Supplementary Note: Sequential substitutions in an antibody Fv directed at a ferredoxin

Target, a ferredoxin from Pseudomonadota: MSTLTIMPSGKTVEVEAGTNLLQAILDAGEKLISKCGGDAKCGACHLFLTGGRKGVSKMTPAENAKLDTLIGIGSKSRLACQMTLLGTEPVTVELLGALSG
Starting antibody Fv (HC, heavy chain; LC, light chain; each numbered sequentially): VH: QVQLLESGGKLVKPGGSLRLSCAASGFTFEYSDFIWIRQAPGKGLEWISYINYKGGNTIYADSLMGRFTISRDNAKNSLYLQMNSLRTEDTAVYYCARGGDLGDESSHGPIYFGHWGQGTLVTVSS VL: DIVMTQSPLSLPVTPGEPASISCRSSQSSGYSYYSKRLEWYLQKPGQSPQLLIYLVSYRYSGVPDRFSGSGSGTDFTLKISRVEAEDAGVYYCMQVSDISLTFGGGTKVEIK

Structures and binding effects alike were computed from models, and none has been tested by experiment.

The first candidate carried HC Ser106→Val, in CDR-H3. In the starting design, Ser106 formed a backbone-to-backbone hydrogen bond with target Ser75. It seems that the Ser106→Val variant would bind the target less strongly than the starting design, which was therefore kept. Val106 was not placed with confidence. The lost contact had not involved the serine side chain, so the contacts do not explain the result.

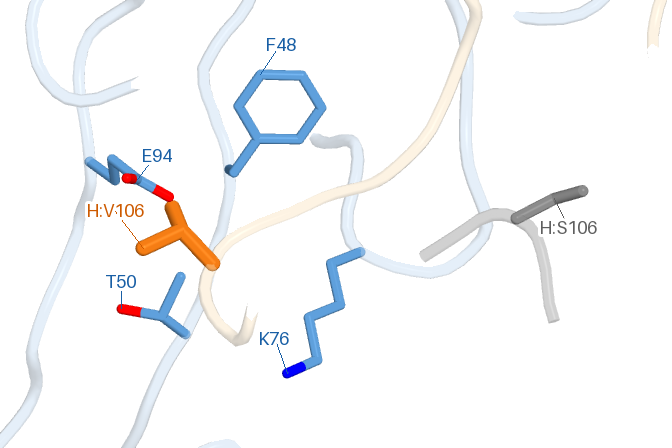
Close-up of HC Ser106→Val laid onto the earlier design's pose, with the old side chain gray, the new one orange, and target residues Phe48, Thr50, Lys76 and Glu94 blue. These views use one predicted model apiece and draw its polar contacts as dashes; only those that persist from model to model count as bonds in the text.

The next candidate carried HC Tyr53→Arg, in CDR-H2. Tyr53 had made only slight contact with target Ile73, Gly74 and Ser75. The substitution was predicted to be favorable for binding, and it was carried forward in the new incumbent. Arg53 formed a salt bridge with target Asp68, and pairing of opposite charges probably contributed. The pose also shifted: HC Asp33 and Asn52 gained hydrogen bonds to the backbone of target Gly72 and Asp68, while HC Asn57 lost several contacts along target residues 68 to 70.

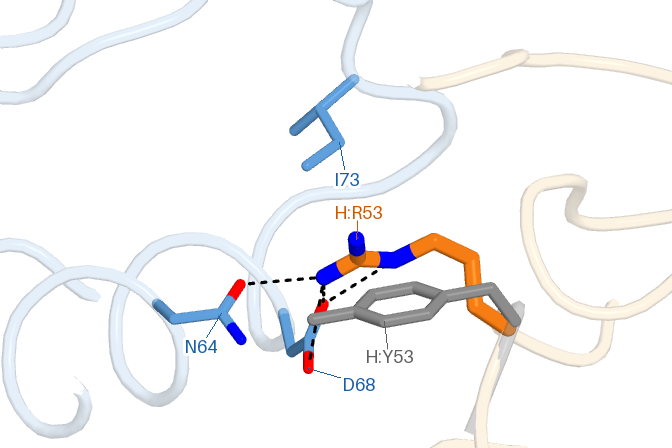
Close-up of HC Tyr53→Arg, with the old binder laid onto the new pose and target residues Asn64, Asp68 and Ile73 shown.

Two CDR-L1 substitutions were then combined, LC Tyr31→Glu and LC Tyr33→Ile. Tyr31 only grazed target Lys35. Tyr33 packed against target His46, Leu70, Ile71 and Leu96, and its side chain hydrogen-bonded to the backbone of Ile71, Gly72 and Ile73. The double variant was annotated, by prediction, as strongly affinity-lowering, and the incumbent stood. Neither new residue was placed confidently. Isoleucine cannot supply tyrosine's side-chain hydrogen bonds, which may have mattered in this pose, but the two changes were not separated.

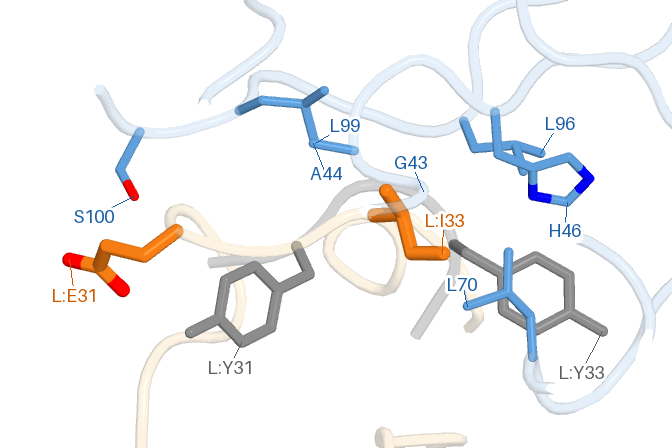
Close-up of LC Tyr33→Ile and LC Tyr31→Glu, with target residues Gly43, Ala44, His46, Leu70, Leu96, Leu99 and Ser100 shown.

Another pair joined HC Ser107→Tyr, in CDR-H3, to LC Tyr34→Ile, in CDR-L1. Ser107 lay lightly against target Lys76, whereas Tyr34 packed on target Leu70 and hydrogen-bonded through its side chain to the backbone of Ile71. Predicted engagement of the target by this variant waned severely, and the incumbent was retained. Neither replacement had a reliable placement. Loss of the tyrosine hydroxyl at LC 34 is a plausible factor, though the pair leaves its share unresolved.

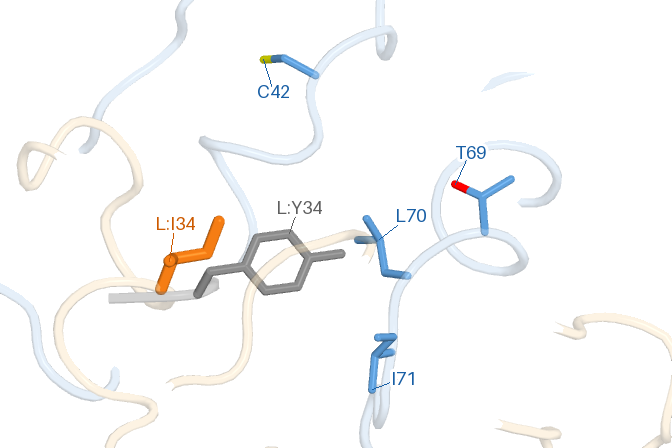
Close-up of LC Tyr34→Ile, with target residues Cys42, Thr69, Leu70 and Ile71 shown.

The following candidate combined HC Arg53→Tyr, restoring the starting residue, with LC Ser32→Thr in CDR-L1 and LC Ser100→Gly in CDR-L3. Arg53 held the salt bridge to target Asp68; Ser32 lightly touched target Ala44, Gly97 and Ala98; Ser100 had no lasting contact. On this prediction, the three substitutions would make binding weaker, and the incumbent remained. Tyr53 merely brushed target Ile73, Thr32 packed on target Leu32, and Gly100 lightly met target Ile71. Loss of the charge pair at HC 53 is the likeliest contributor, in keeping with the earlier exchange there.

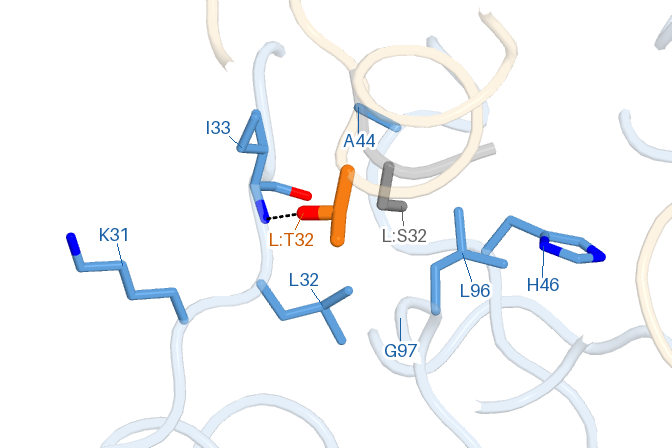
Close-up of LC Ser32→Thr, with target residues Lys31, Leu32, Ile33, Ala44, His46, Leu96 and Gly97 shown.

HC Pro110→Gly, in CDR-H3, was next tried with LC Tyr31→Glu and LC Lys36→Arg, both in CDR-L1. Pro110 slightly contacted target Ile73, Tyr31 slightly contacted target Lys35, and Lys36 had no stable partner. Carrying all three, the binder was predicted to bind better than the incumbent, and it took that place. Arg36 packed on target Pro8 and Leu96, formed a salt bridge with Glu94, and hydrogen-bonded to the backbone of Leu95 and, through its own backbone, Leu96. Gly110 and Glu31 made only light contacts. Arginine's charge suits Glu94, but the pose shifted, and the gain cannot be assigned to one substitution.

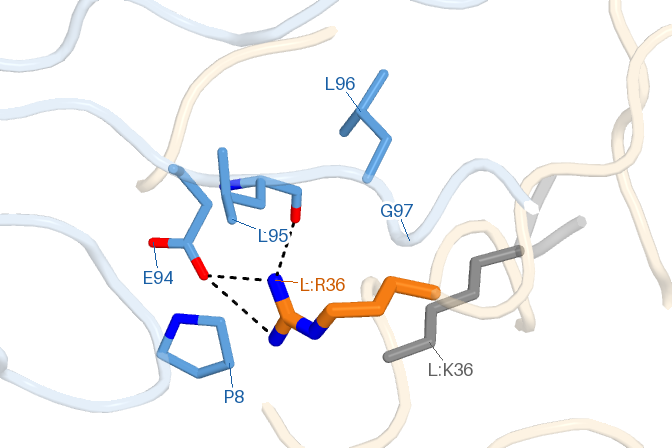
Close-up of LC Lys36→Arg, with target residues Pro8, Glu94, Leu95, Leu96 and Gly97 shown.

LC Ile99→His, in CDR-L3, was tested alone. Ile99 had a marginal contact with target Ile71. It seems that the variant would bind about as strongly as the incumbent, which was left unchanged. His99 kept the same marginal contact, so this position probably contributed little.

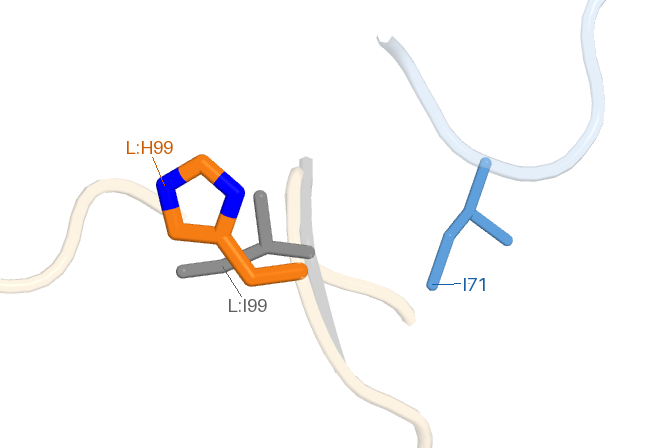
Close-up of LC Ile99→His, with target residue Ile71 shown.

HC Gly109→Asp, in CDR-H3, was also a single substitution. Gly109 lay lightly against target Phe48 and Lys76. The change was predicted to be unfavorable for binding and was not adopted. Asp109 touched only Lys76, without a salt bridge. Nearby, HC Ile111 exchanged packing on target Gly72 and Gly74 for packing on Phe48, and LC Tyr34 lost a hydrogen bond to the backbone of Gly43. These losses may account for the decline.

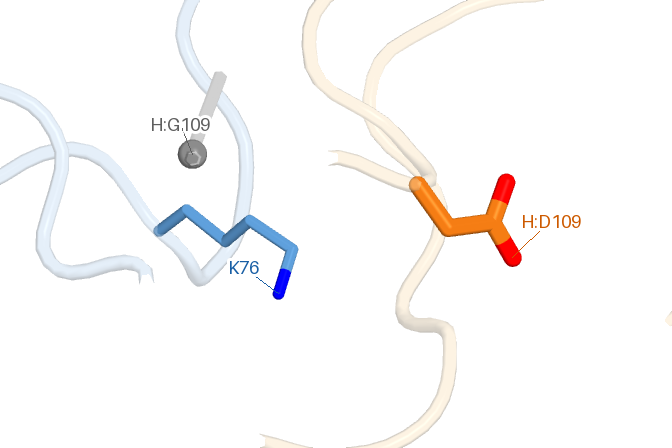
Close-up of HC Gly109→Asp, with the old binder laid onto the new pose and target residue Lys76 shown.

The next candidate held HC Ser106→Tyr in CDR-H3, LC Tyr60→Phe in CDR-L2 and LC Leu101→Ile in CDR-L3. Ser106 and Tyr60 now had no steady target contact, while Leu101 packed on target Ile71. The variant was annotated as affinity-preserving by prediction, and the incumbent was unchanged. Ile101 still packed on Ile71, as expected for a hydrophobic residue of the same size, and the other two replacements gained no lasting contact.

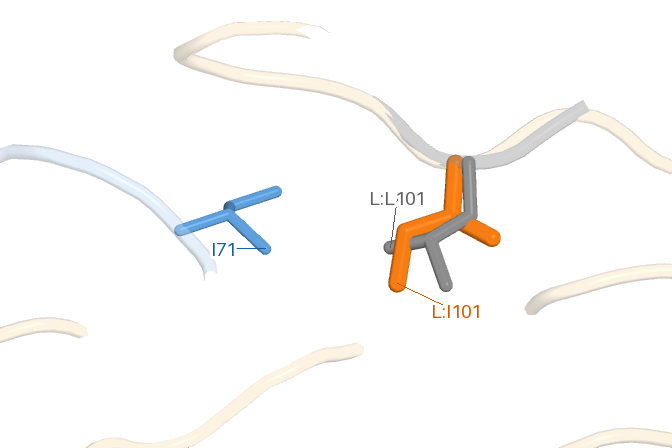
Close-up of LC Leu101→Ile, with target residue Ile71 shown.

LC Tyr33→Val, in CDR-L1, was paired with LC Asp98→Ala, in CDR-L3. In the shifted pose, Tyr33 packed on target Leu99 and shared a backbone-to-backbone hydrogen bond with it; Asp98 had the same kind of bond with target Ile71. Predicted engagement of the target persisted essentially unchanged, and the incumbent was kept. Val33 made only light contacts with target residues 97 to 99. Ala98 preserved the bond to Ile71, as is reasonable for a contact made by the backbone.

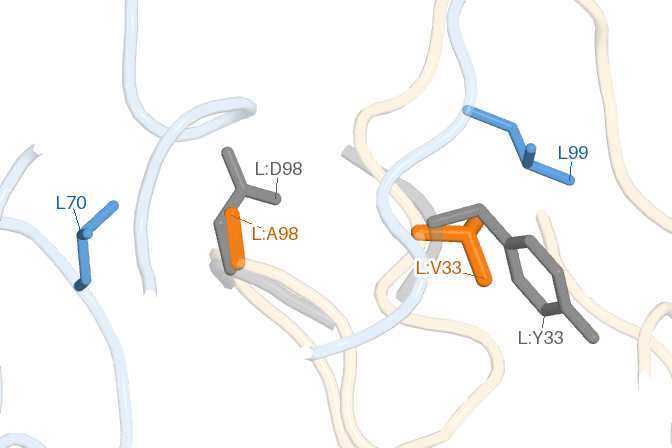
Close-up of LC Asp98→Ala and LC Tyr33→Val, with target residues Leu70 and Leu99 shown.

LC Leu55→His, in CDR-L2, replaced a residue that packed on target Phe48. On this prediction, the substitution would make binding much weaker, and Leu55 was retained. His55 packed on both Phe48 and target Leu96, but the pose shifted and HC Asn57 lost its hydrogen bonds to the backbone of target Asp68 and Leu70. A more polar side chain may be poorly suited to this hydrophobic patch.

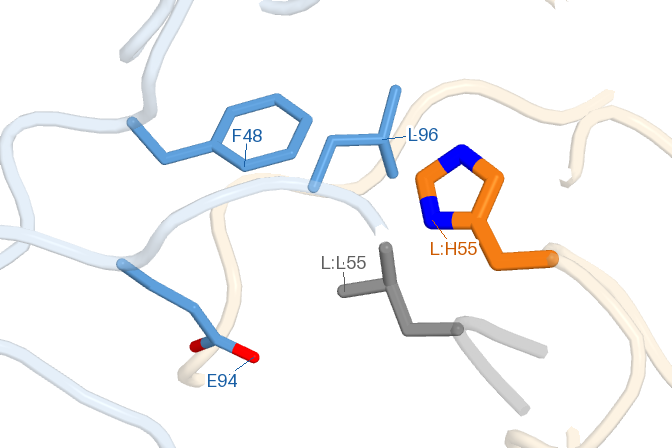
Close-up of LC Leu55→His, with target residues Phe48, Glu94 and Leu96 shown.

HC Ile111→Val, in CDR-H3, was then combined with LC Tyr33→Ile, in CDR-L1. Ile111 packed on target Gly72, Ile73 and Gly74, and Tyr33 retained its packing and backbone bond at target Leu99. Carrying both, the binder was predicted to bind better than the incumbent, and the pair was carried forward. Val111 packed on Gly72 and gained a backbone-to-backbone hydrogen bond with it; Ile33 packed on target Ser100. Other contacts were lost, so the contact changes explain the gain only partly, and the two substitutions were not separated.

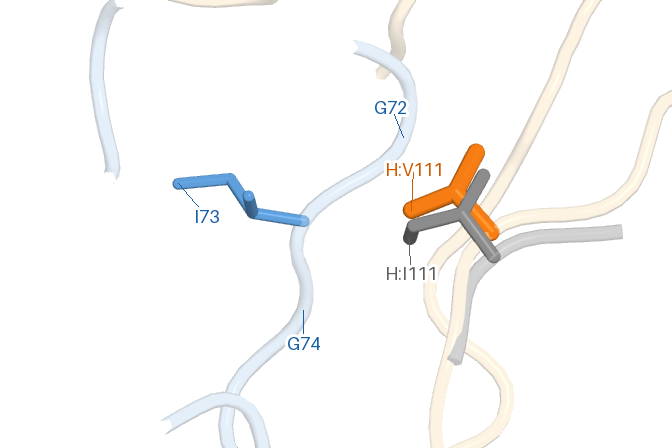
Close-up of HC Ile111→Val, with target residues Gly72, Ile73 and Gly74 shown.

A further candidate carried HC Ser107→Asp in CDR-H3 with LC Asp98→Tyr and LC Ile99→His in CDR-L3. Ser107 lightly touched target Thr50 and Lys76, Asp98 held its backbone bond to target Ile71, and Ile99 brushed Ile71. It seems that this variant would bind about as strongly as the incumbent, which stayed in place. Asp107 repeated the light contacts. Tyr98 kept the backbone bond and added packing on target Gly43 and Leu70, and His99 hydrogen-bonded to the backbone of Thr69. Why these additions brought no predicted gain is unclear.

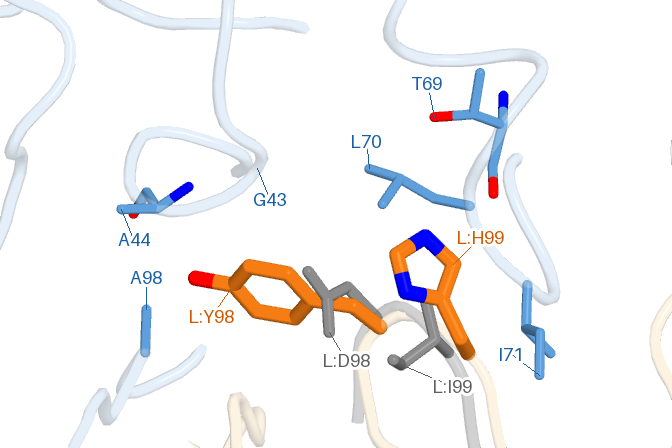
Close-up of LC Asp98→Tyr and LC Ile99→His, with target residues Gly43, Ala44, Thr69, Leu70, Ile71 and Ala98 shown.

HC Asp101→Asn and HC Gly109→Arg, both in CDR-H3, were combined with LC Ser100→Thr in CDR-L3. Asp101 packed on target Gly74 and hydrogen-bonded to both the backbone and side chain of Ser75. Gly109 and Ser100 made slight contacts, the former with target Phe48 and Lys76, the latter with Ile71. The combination was predicted to be highly unfavorable for binding and was set aside. Asn101 had no steady contact, while Arg109 and Thr100 touched the target only lightly. Loss of the Asp101 contacts probably contributed, although the substitutions were not isolated.

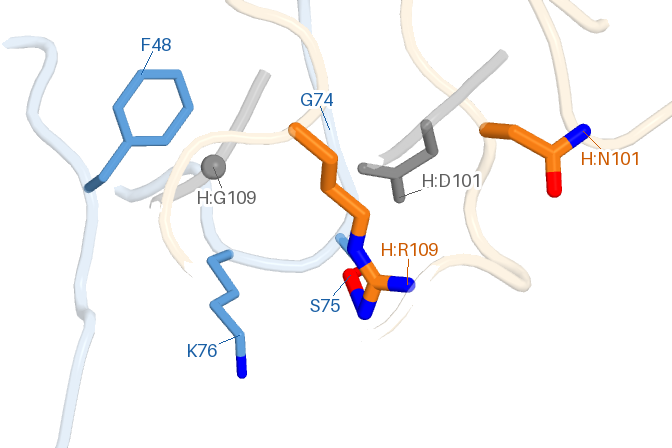
Close-up of HC Gly109→Arg and HC Asp101→Asn, with target residues Phe48, Gly74, Ser75 and Lys76 shown.

Another candidate paired HC His108→Lys, in CDR-H3, with LC Leu55→Pro, in CDR-L2. His108 hydrogen-bonded to target Glu94, and Leu55 packed on target Phe48. The variant was annotated as strongly affinity-lowering by prediction, and the incumbent was kept. Lys108 only grazed target Thr50, Pro55 had no steady contact, and the pose shifted, removing the HC Asp101 contacts. Loss of packing on Phe48 is one likely factor, but the effects of the two substitutions remain entangled.

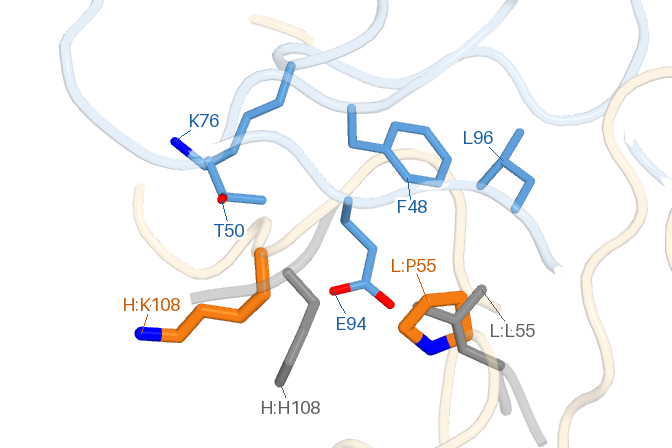
Close-up of LC Leu55→Pro and HC His108→Lys, with target residues Phe48, Thr50, Lys76, Glu94 and Leu96 shown.

The best design overall was thus the incumbent with HC Tyr53→Arg, Pro110→Gly and Ile111→Val, and LC Tyr31→Glu, Tyr33→Ile and Lys36→Arg. It was predicted to bind far better than the starting design.

Final antibody Fv: VH: QVQLLESGGKLVKPGGSLRLSCAASGFTFEYSDFIWIRQAPGKGLEWISYINRKGGNTIYADSLMGRFTISRDNAKNSLYLQMNSLRTEDTAVYYCARGGDLGDESSHGGVYFGHWGQGTLVTVSS VL: DIVMTQSPLSLPVTPGEPASISCRSSQSSGESIYSRRLEWYLQKPGQSPQLLIYLVSYRYSGVPDRFSGSGSGTDFTLKISRVEAEDAGVYYCMQVSDISLTFGGGTKVEIK

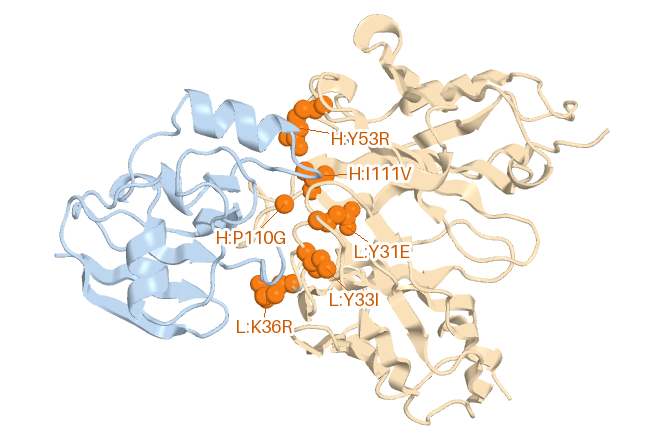
The whole final complex, with the target pale blue, the binder pale orange, and the side chains that differ from the start shown as orange spheres.

Taken together, the predictions favored a binder that matched the target's acidic residues while keeping its hydrophobic patches covered. Near target Asp68, basic side chains at HC 53 and 54 were suitable: Arg53 first paired with Asp68, and in the final model Lys54 did so while Arg53 hydrogen-bonded to the backbone of Ile73. HC Asn57 served the backbone of target residues 68 to 70. Near target Glu94, the final model placed LC Arg36, LC Tyr58 and HC His108, which favors basic or hydrogen-bonding side chains there. HC Asp101 bound target Ser75, and its replacement by Asn accompanied a large predicted loss, though within a triple change.

Hydrophobic side chains were favored at LC 55, against target Phe48, and at LC 96 and 101, against Ile71. Histidine at LC 55 was strongly disfavored on its own, and proline there fared as badly within a pair. Charged residues at HC 109 are best avoided: Asp alone was unfavorable, and Arg belonged to a poor combination. Valine at HC 106 was also disfavored, although Tyr was tolerated there later, in a different pose and alongside other changes. LC 98 and 99 appeared tolerant. LC 33 depended on context, since Ile appeared in both a much weaker and a stronger candidate, so a substitution that fails in one pose may merit another trial after the pose has changed.